Changing an antibody against the KH domain of Era

The target is the KH type-2 domain of the GTPase Era from Clostridium beijerinckii: LRDEVPHGIAVDIIQMKQNEIGTYHIEVDLICEKDSHKGIIIGKNGQTLKRIGENSRYELERFLRSKVNLKIWVKVRK

The starting antibody Fv, with VH and VL each numbered sequentially, is: VH: EVQLQQSGAELVRAGSSVKMSCKASGYTFTDYDMNWVKQRPGQGLEWIGYINPYYGDTKYNEKFKGKTTLTVDKSSSTAYMQLRSLTSEDSAVYFCARKPRYFPYFWEIYWGQGTTLTVSS VL: DIQMTQTTSSLSASLGDRVTISCRASQDVDGRLNWYQQKPDGTVSLLIYYANTLQSGVPSRFSGSGSGTDYSLTISNLEQEDIATYFCQQLRSTPYTFGGGTKLEIK

Modelled complex:
Amino acid sequence: LRDEVPHGIAVDIIQMKQNEIGTYHIEVDLICEKDSHKGIIIGKNGQTLKRIGENSRYELERFLRSKVNLKIWVKVRK
Amino acid sequence: EVQLQQSGAELVRAGSSVKMSCKASGYTFTDYDMNWVKQRPGQGLEWIGYINPYYGDTKYNEKFKGKTTLTVDKSSSTAYMQLRSLTSEDSAVYFCARKPRYFPYFWEIYWGQGTTLTVSS
Amino acid sequence: DIQMTQTTSSLSASLGDRVTISCRASQDVDGRLNWYQQKPDGTVSLLIYYANTLQSGVPSRFSGSGSGTDYSLTISNLEQEDIATYFCQQLRSTPYTFGGGTKLEIK
């Protein structure tokens, strides 16, 4: 579940629920130690975060054998 | 370059149904959720729900379950909202708004211009 | 459901004033709060996201602050173009509720 997350990033699953059609709705926080780490995770025009999100969704779908609607929030630990 | 073009104003009779559209351009339609928002005259905004265009999967505000159906046509990059069993309470301006699923990167929340619905008795 | 309260429904101020609009959530929204401006012609646009970050193209006289359940939008040096209704929205959990709005007028 955490294979796509770089070192030094904590992952917190905020919500994981299956709707009436069987799709999982998963909300995740990616928690960085510093603002500089946040910039790296997001990448230019958000492309790195987009890639992380899509790869993670794919892996979750394989693991859960179901469709996954994934939402990610990147934040800095305080 | 991102545009959300909503269909024109509607005047409909109470008890009927209406289907309004939101045509997206300038981006990959299936990469973002499409949200719908209601604004009654002189009142605030109510979140209706969203649809994930990739799967067609929806999430509704419970207040609008049974009243609304959200759909998409991927081939035309168009989102639709159908309202049924119309009453005067449904008279409002309805907006579509595109939201990202992976936050926060360059905030790409764009609103359509709104569609005015007037329900007559 | 998370209730969003903007206790001031309308506000009258003079050009050049500094105004503050409040938004309170019934539960902690962890900074997942946006501010929107609706101009008199009905157009809606994003001003501030994630509680305190200005959207590209928004004048620096707008600022956002707050945490937990209490958030504010501040407009410094009020200008004529700032006549609008301002809404907060929480994005912590569905339904993604809005505040009731604060209508700003120039006297």

All structures and shifts in binding described here come from computation, and none has been measured.

What does the first trial, VH N52F+Y102W+F106T, do to the starting design? Predicted binding stays about the same. VH F52 rests against target N69, which the asparagine only grazes. VH W102 keeps the tyrosine's place among target L49, G53, E54, L70 and I72 and reaches K50, but loses the hydrogen bond to E54. VH T106 gives up contact with target N45. These effects may cancel, and the starting design remains the baseline, the best design so far.

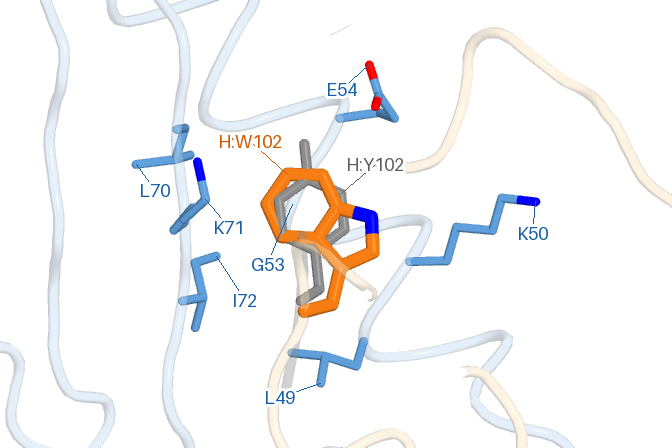
VH Y102W is shown with target L49, K50, G53, E54 and L70 to I72, with the old side chain gray, the new one orange and target residues blue. In every panel, a dashed line is a polar contact in that particular model; the description keeps to bonds found in a majority of the models.

How does VL Y50K fare? It is predicted to bind more weakly. The tyrosine lies against target W73, whereas the lysine variant cannot be placed reliably on the target. Losing an aromatic partner for the tryptophan is a plausible cause, though an uncertain one.

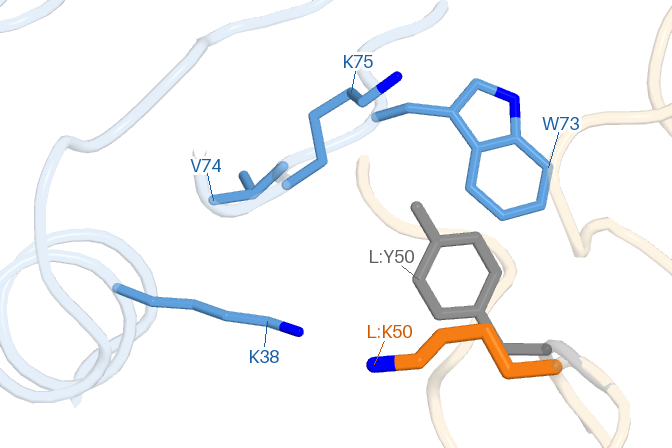
VL Y50K is shown with target K38, W73, V74 and K75.

What happens when VH F106Y adds a hydroxyl to the ring? The prediction is essentially unchanged. The phenylalanine's contact with target N45 disappears, while VH P104 meets target I42 and VH Y105 meets target K50. The loop seems to trade contacts evenly, and the baseline stands.

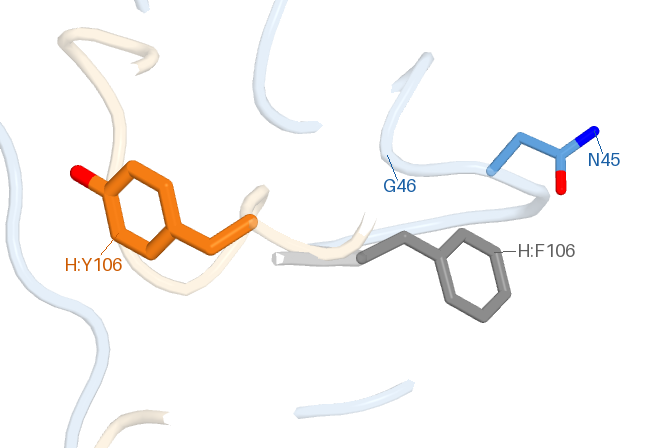
VH F106Y is shown with target N45 and G46.

What comes of lengthening an acid with VH D33E? There is no clear predicted gain or loss. Either side chain forms a salt bridge with target K71, although with glutamate VH Y50 slips off K71 and VH Y102 off target I72. Charge appears to matter more than length here, and the aspartate stays.

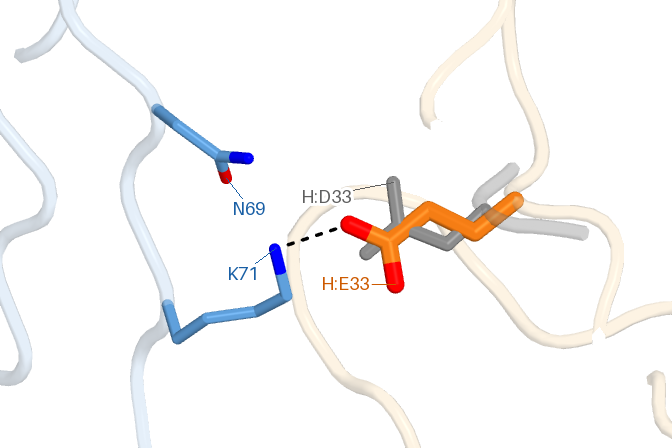
VH D33E is shown with target N69 and K71.

Where does the pair VH Y102W + VL Y96W lead? It brings a predicted loss. In the baseline, VH Y102 sits between the target's helix and strand, and VL Y96 just brushes target K71; the variant has no dependable bound structure. Since the first trial tolerates VH W102, suspicion falls on VL W96 or the combination, but neither change is tested alone.

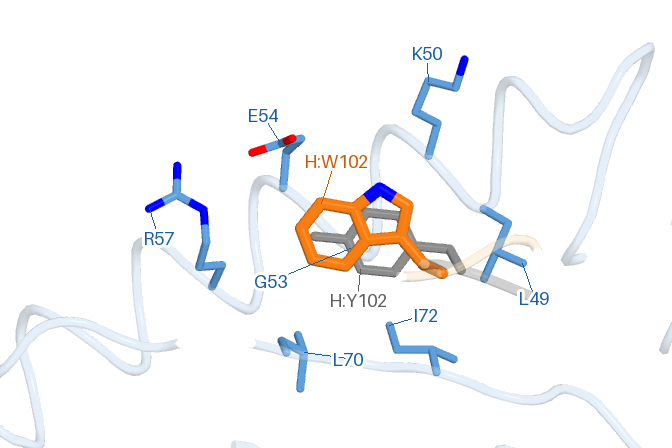
VH Y102W is shown with target L49, K50, G53, E54, R57, L70 and I72.

How does VH D33G+Y102F + VL L91K compare? Binding is predicted to weaken. The changes remove the acid paired with target K71, the hydroxyl bonded to target E54 and the leucine against target W73. The variant's position on the target is too uncertain to show which matters most.

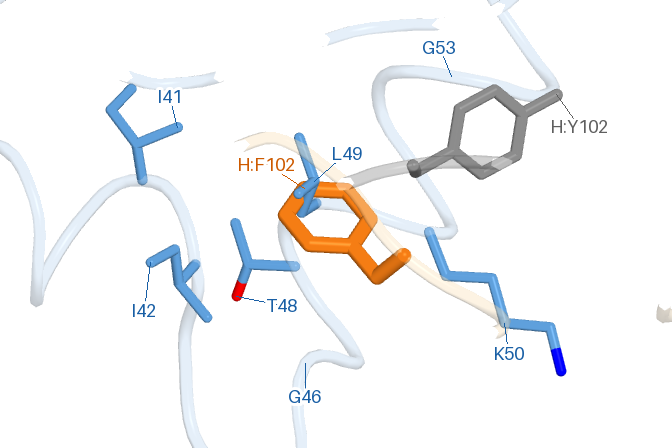
VH Y102F is shown with the variant laid onto the earlier design's pose, near target I42, G46, L49, K50 and G53.

What is the effect of VL R32L? It gives a predicted gain and becomes the baseline. The arginine's salt bridges to target E27 and D29 go, while leucine keeps the contact with W73. VL L91 gains a backbone hydrogen bond to target W73, VH W107 reaches target I42, and VL D30 no longer sits near the like charge of target D29. A smaller, neutral residue may let its neighbours settle well enough to outweigh the lost bridges.

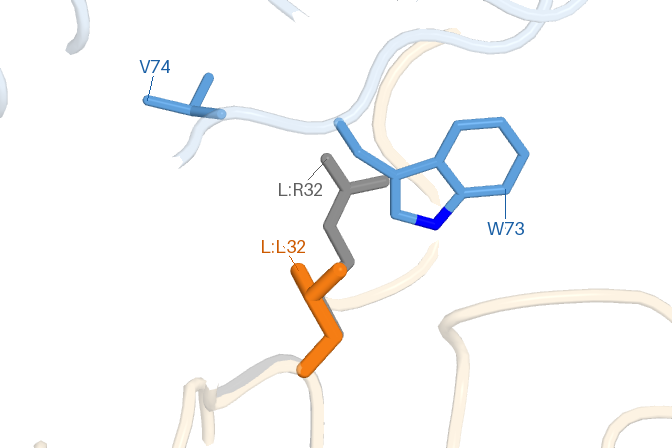
VL R32L is shown with the old binder laid onto the new pose, beside target W73 and V74.

What follows from VH K99L+W107G + VL L32N? This design is predicted to bind more tightly, and all three changes enter the baseline. VH position 99 has no lasting target contact either way. VH G107 abandons the tryptophan's contacts with target I42, N45 and G46, and VL N32 only skims target W73. Elsewhere some hydrogen bonds go, but VH R101 pairs its backbone with target I72 and VH Y102 gains contact with target L49 and K50. CDR-H3 may be seating better, though no single change can take the credit.

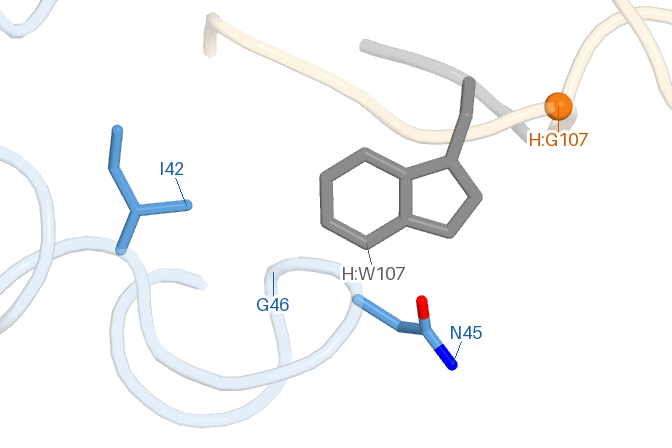
VH W107G is shown with target I42, N45 and G46.

What does a larger ring at VH Y32W do? Predicted binding holds about level. The tyrosine hydrogen-bonds to target K50, which tryptophan hardly reaches, while VL R92 gains a backbone hydrogen bond to target W73. The bond to K50 seems dispensable, and the baseline keeps its tyrosine.

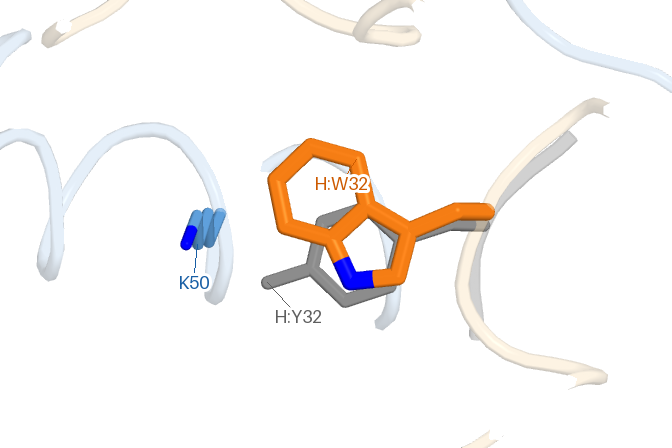
VH Y32W is shown with target K50.

How does VH Y55A + VL G31D turn out? The result is a predicted gain, and both changes are carried forward. The tyrosine's hydrogen bonds to target R57 and E61 and its contact with K67 give way to a backbone hydrogen bond between VH A55 and target T23. VH Y50 and N52 also gain hydrogen bonds to target N69. VL position 31 makes no regular contact before or after. Less bulk may let CDR-H2 approach the strands, but the two changes are not separated.

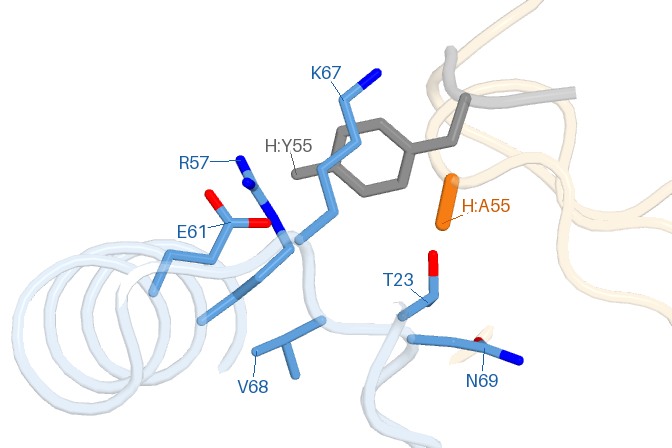
VH Y55A is shown with target T23, R57, E61, K67, V68 and N69.

What happens with VL L91R? It is predicted to bind far more weakly. The backbone hydrogen bond to target W73 survives, but the arginine brings positive charge close to target K71, and VL Y96 loses its hydrogen bond to that lysine. Repulsion is the likely reason, consistent with the predicted loss in the earlier trial containing VL K91.

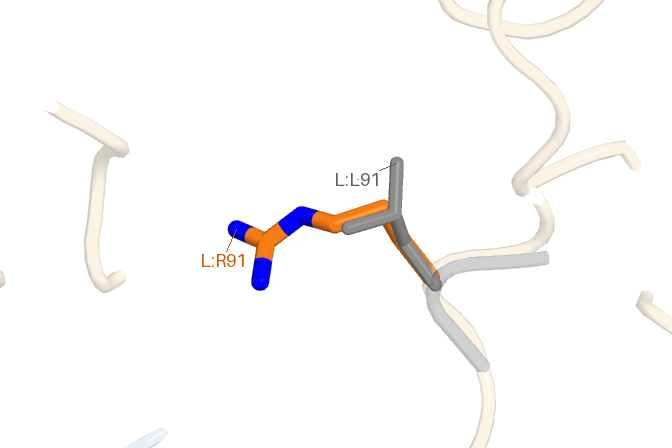
VL L91R is shown with no target residue close enough to be drawn.

What about exchanging one base for another with VL R92K? The predicted loss is large. Arginine forms a salt bridge with target D29 while lying near the like charge of target K75. Lysine loses the bridge yet remains near K75, so it probably pays the cost of the charge without the reward. Arginine's longer reach and broader charged group may suit this spot.

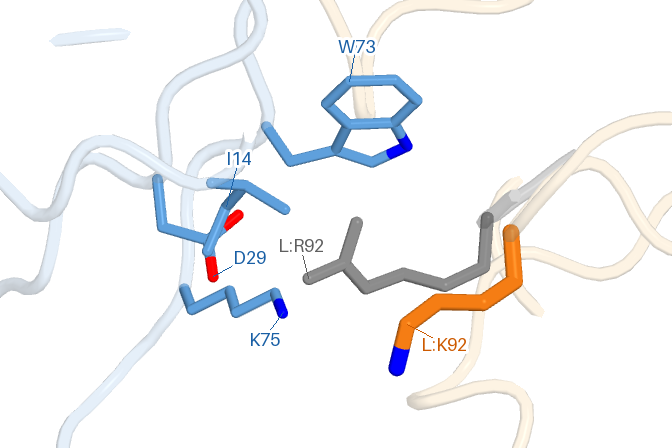
VL R92K is shown with target I14, D29, W73 and K75.

How does the design respond to VH F103P+P104Y? It is predicted to bind more weakly. VH F103 makes backbone hydrogen bonds with target I72 and V74, like an extra strand on the sheet. Proline, which has no backbone NH to donate, touches target I72 and W73 without those bonds, and VH R101 loses its own backbone bond to I72. VH Y104 keeps contact with target I42 but not V74. Broken strand pairing is a likely cause, though both changes may contribute.

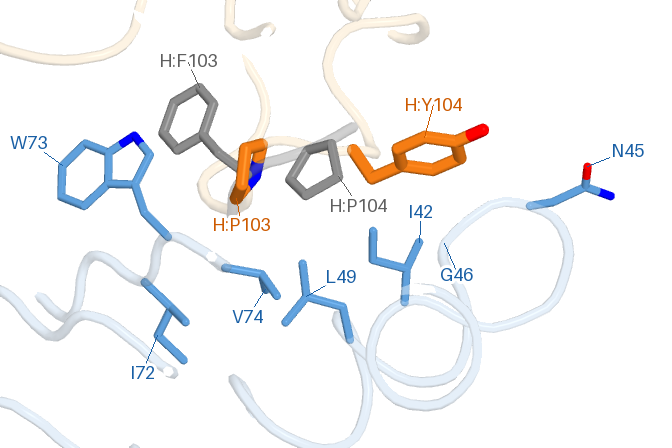
VH F103P+P104Y is shown with target I42, N45, G46, L49 and I72 to V74.

What does VH F106T do on its own? It produces a predicted loss. In this baseline the phenylalanine covers target I42, N45 and G46, and threonine holds none of them; a new salt bridge from VL D30 to target K75 does not compensate. The ring may matter more now than in the early trials, when its listed partner is only N45 and VH W107 is still present.

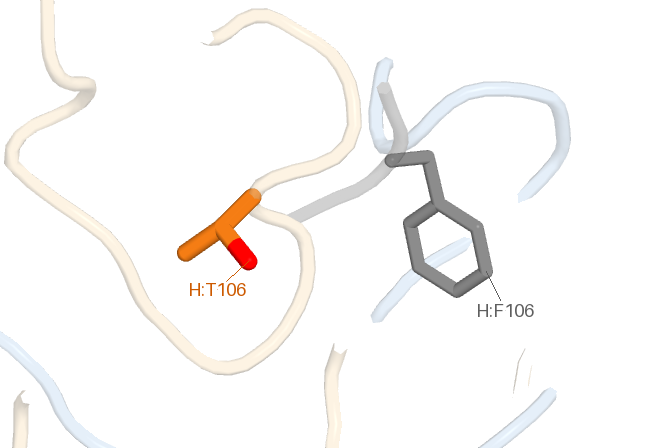
VH F106T is shown with the old binder laid onto the new pose and no target residue close enough to be drawn.

What is the result of VL D30E? Predicted binding weakens. Both acids lie against target K75, and glutamate adds a salt bridge to it. The contacts do not explain the outcome, which cautions against judging a design by an added bridge.

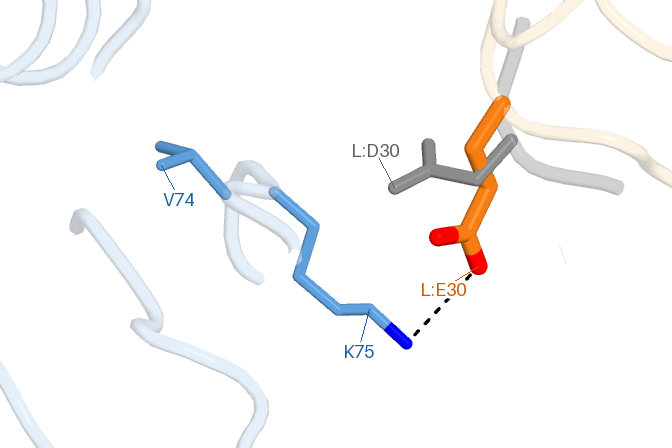
VL D30E is shown with target V74 and K75.

Where does VH D57H+F106S + VL L91Y leave the design? It suffers a large predicted loss. VH D57 hydrogen-bonds to target N19, H25 and N69, whereas histidine merely leans on H25 and N69. VH S106 vacates the patch at target I42, N45 and G46, and VL Y91 retains the backbone bond to target W73. The lost polar network and lost ring could both contribute, but their shares are unknown.

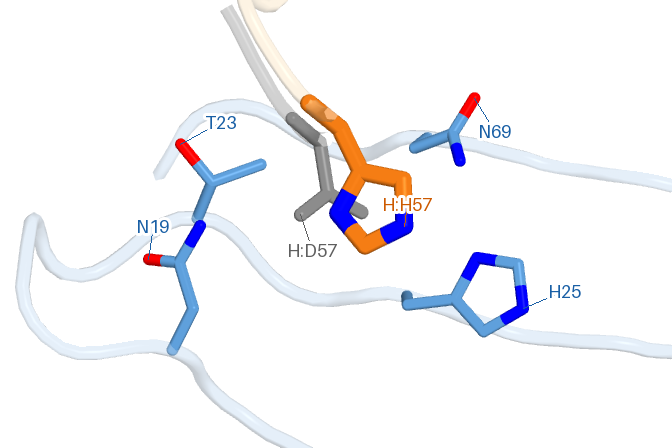
VH D57H is shown with target N19, T23, H25 and N69.

How do two glycines, VL Y50G+R92G, compare? The variant is predicted to bind more weakly. VL Y50 gives up what is now a hydrogen bond to target K38, and VL R92 its salt bridge to target D29, although VH K59 gains a bridge to target E27. Unlike lysine at VL 92, glycine also removes the charge near target K75, which may help explain the milder predicted loss.

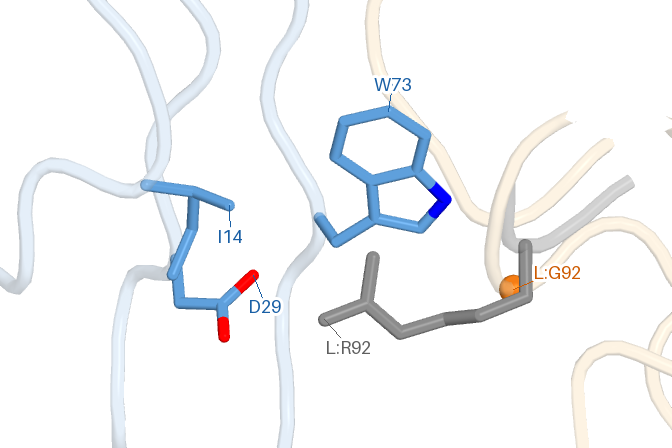
VL R92G is shown with target I14, D29 and W73.

What does VH Y105S do? It yields a predicted gain and is kept. Neither tyrosine nor serine makes a persistent target contact, so the contacts offer no explanation. An effect on the shape of CDR-H3 is possible.

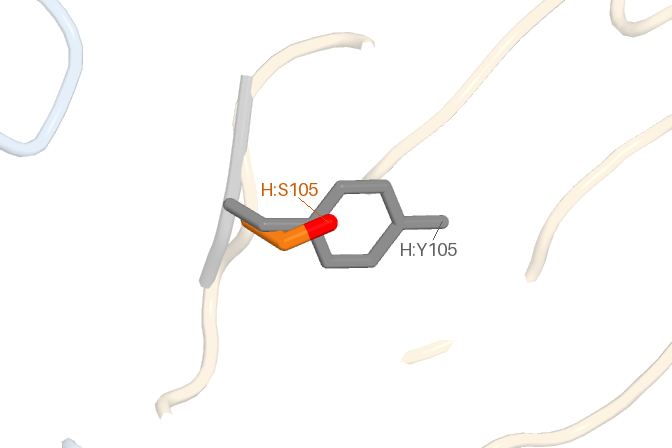
VH Y105S is shown with no target residue close enough to be drawn.

That design is the best overall and is predicted to bind far more tightly than the start, with a confidently modelled interface. It carries VH Y55A+K99L+Y105S+W107G + VL G31D+R32N, the last reached by way of leucine.

Its sequence is: VH: EVQLQQSGAELVRAGSSVKMSCKASGYTFTDYDMNWVKQRPGQGLEWIGYINPYAGDTKYNEKFKGKTTLTVDKSSSTAYMQLRSLTSEDSAVYFCARLPRYFPSFGEIYWGQGTTLTVSS VL: DIQMTQTTSSLSASLGDRVTISCRASQDVDDNLNWYQQKPDGTVSLLIYYANTLQSGVPSRFSGSGSGTDYSLTISNLEQEDIATYFCQQLRSTPYTFGGGTKLEIK

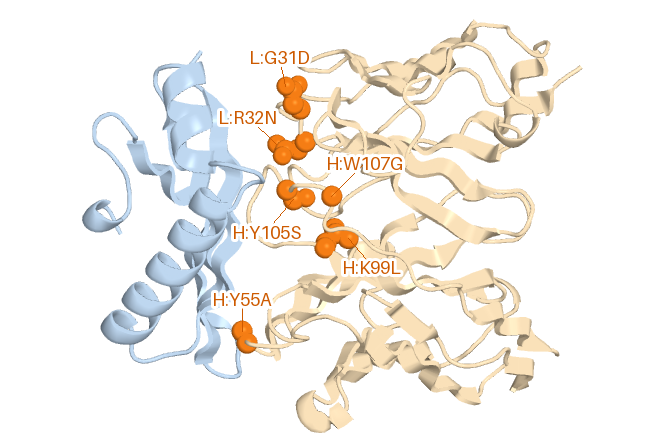
The whole final complex is shown with the target pale blue, the binder pale orange and the side chains that differ from the start as orange spheres.

The predictions favor a binder whose CDR-H3 pairs with the target strand at I72 and V74, using the backbones of VH R101 and F103. They favor aromatic side chains around that pairing: VH Y102 between the helix and strand, bonded to target E54, VH F103 against target W73, and VH F106 over target I42, N45 and G46.

The favored polar partners are an acid at VH 33 for target K71, aspartate at VH 57 for target N19, H25 and N69, arginine at VL 92 for target D29, and tyrosine at VL 50 near target K38. In the final model, VH Y50 and N52 also bond to target N69, VL Y96 to target K71, and VH Y54 to target R57 and E61, the former partners of VH Y55.

Smaller residues are favored at VH 105 and VL 32 and, as parts of combined changes, at VH 55 and 107. The predictions argue against positive charge at VL 91, lysine at VL 50 or 92, glutamate at VL 30, a small residue at VH 106 in the later designs, and probably proline at VH 103, where the backbone needs to pair with the target.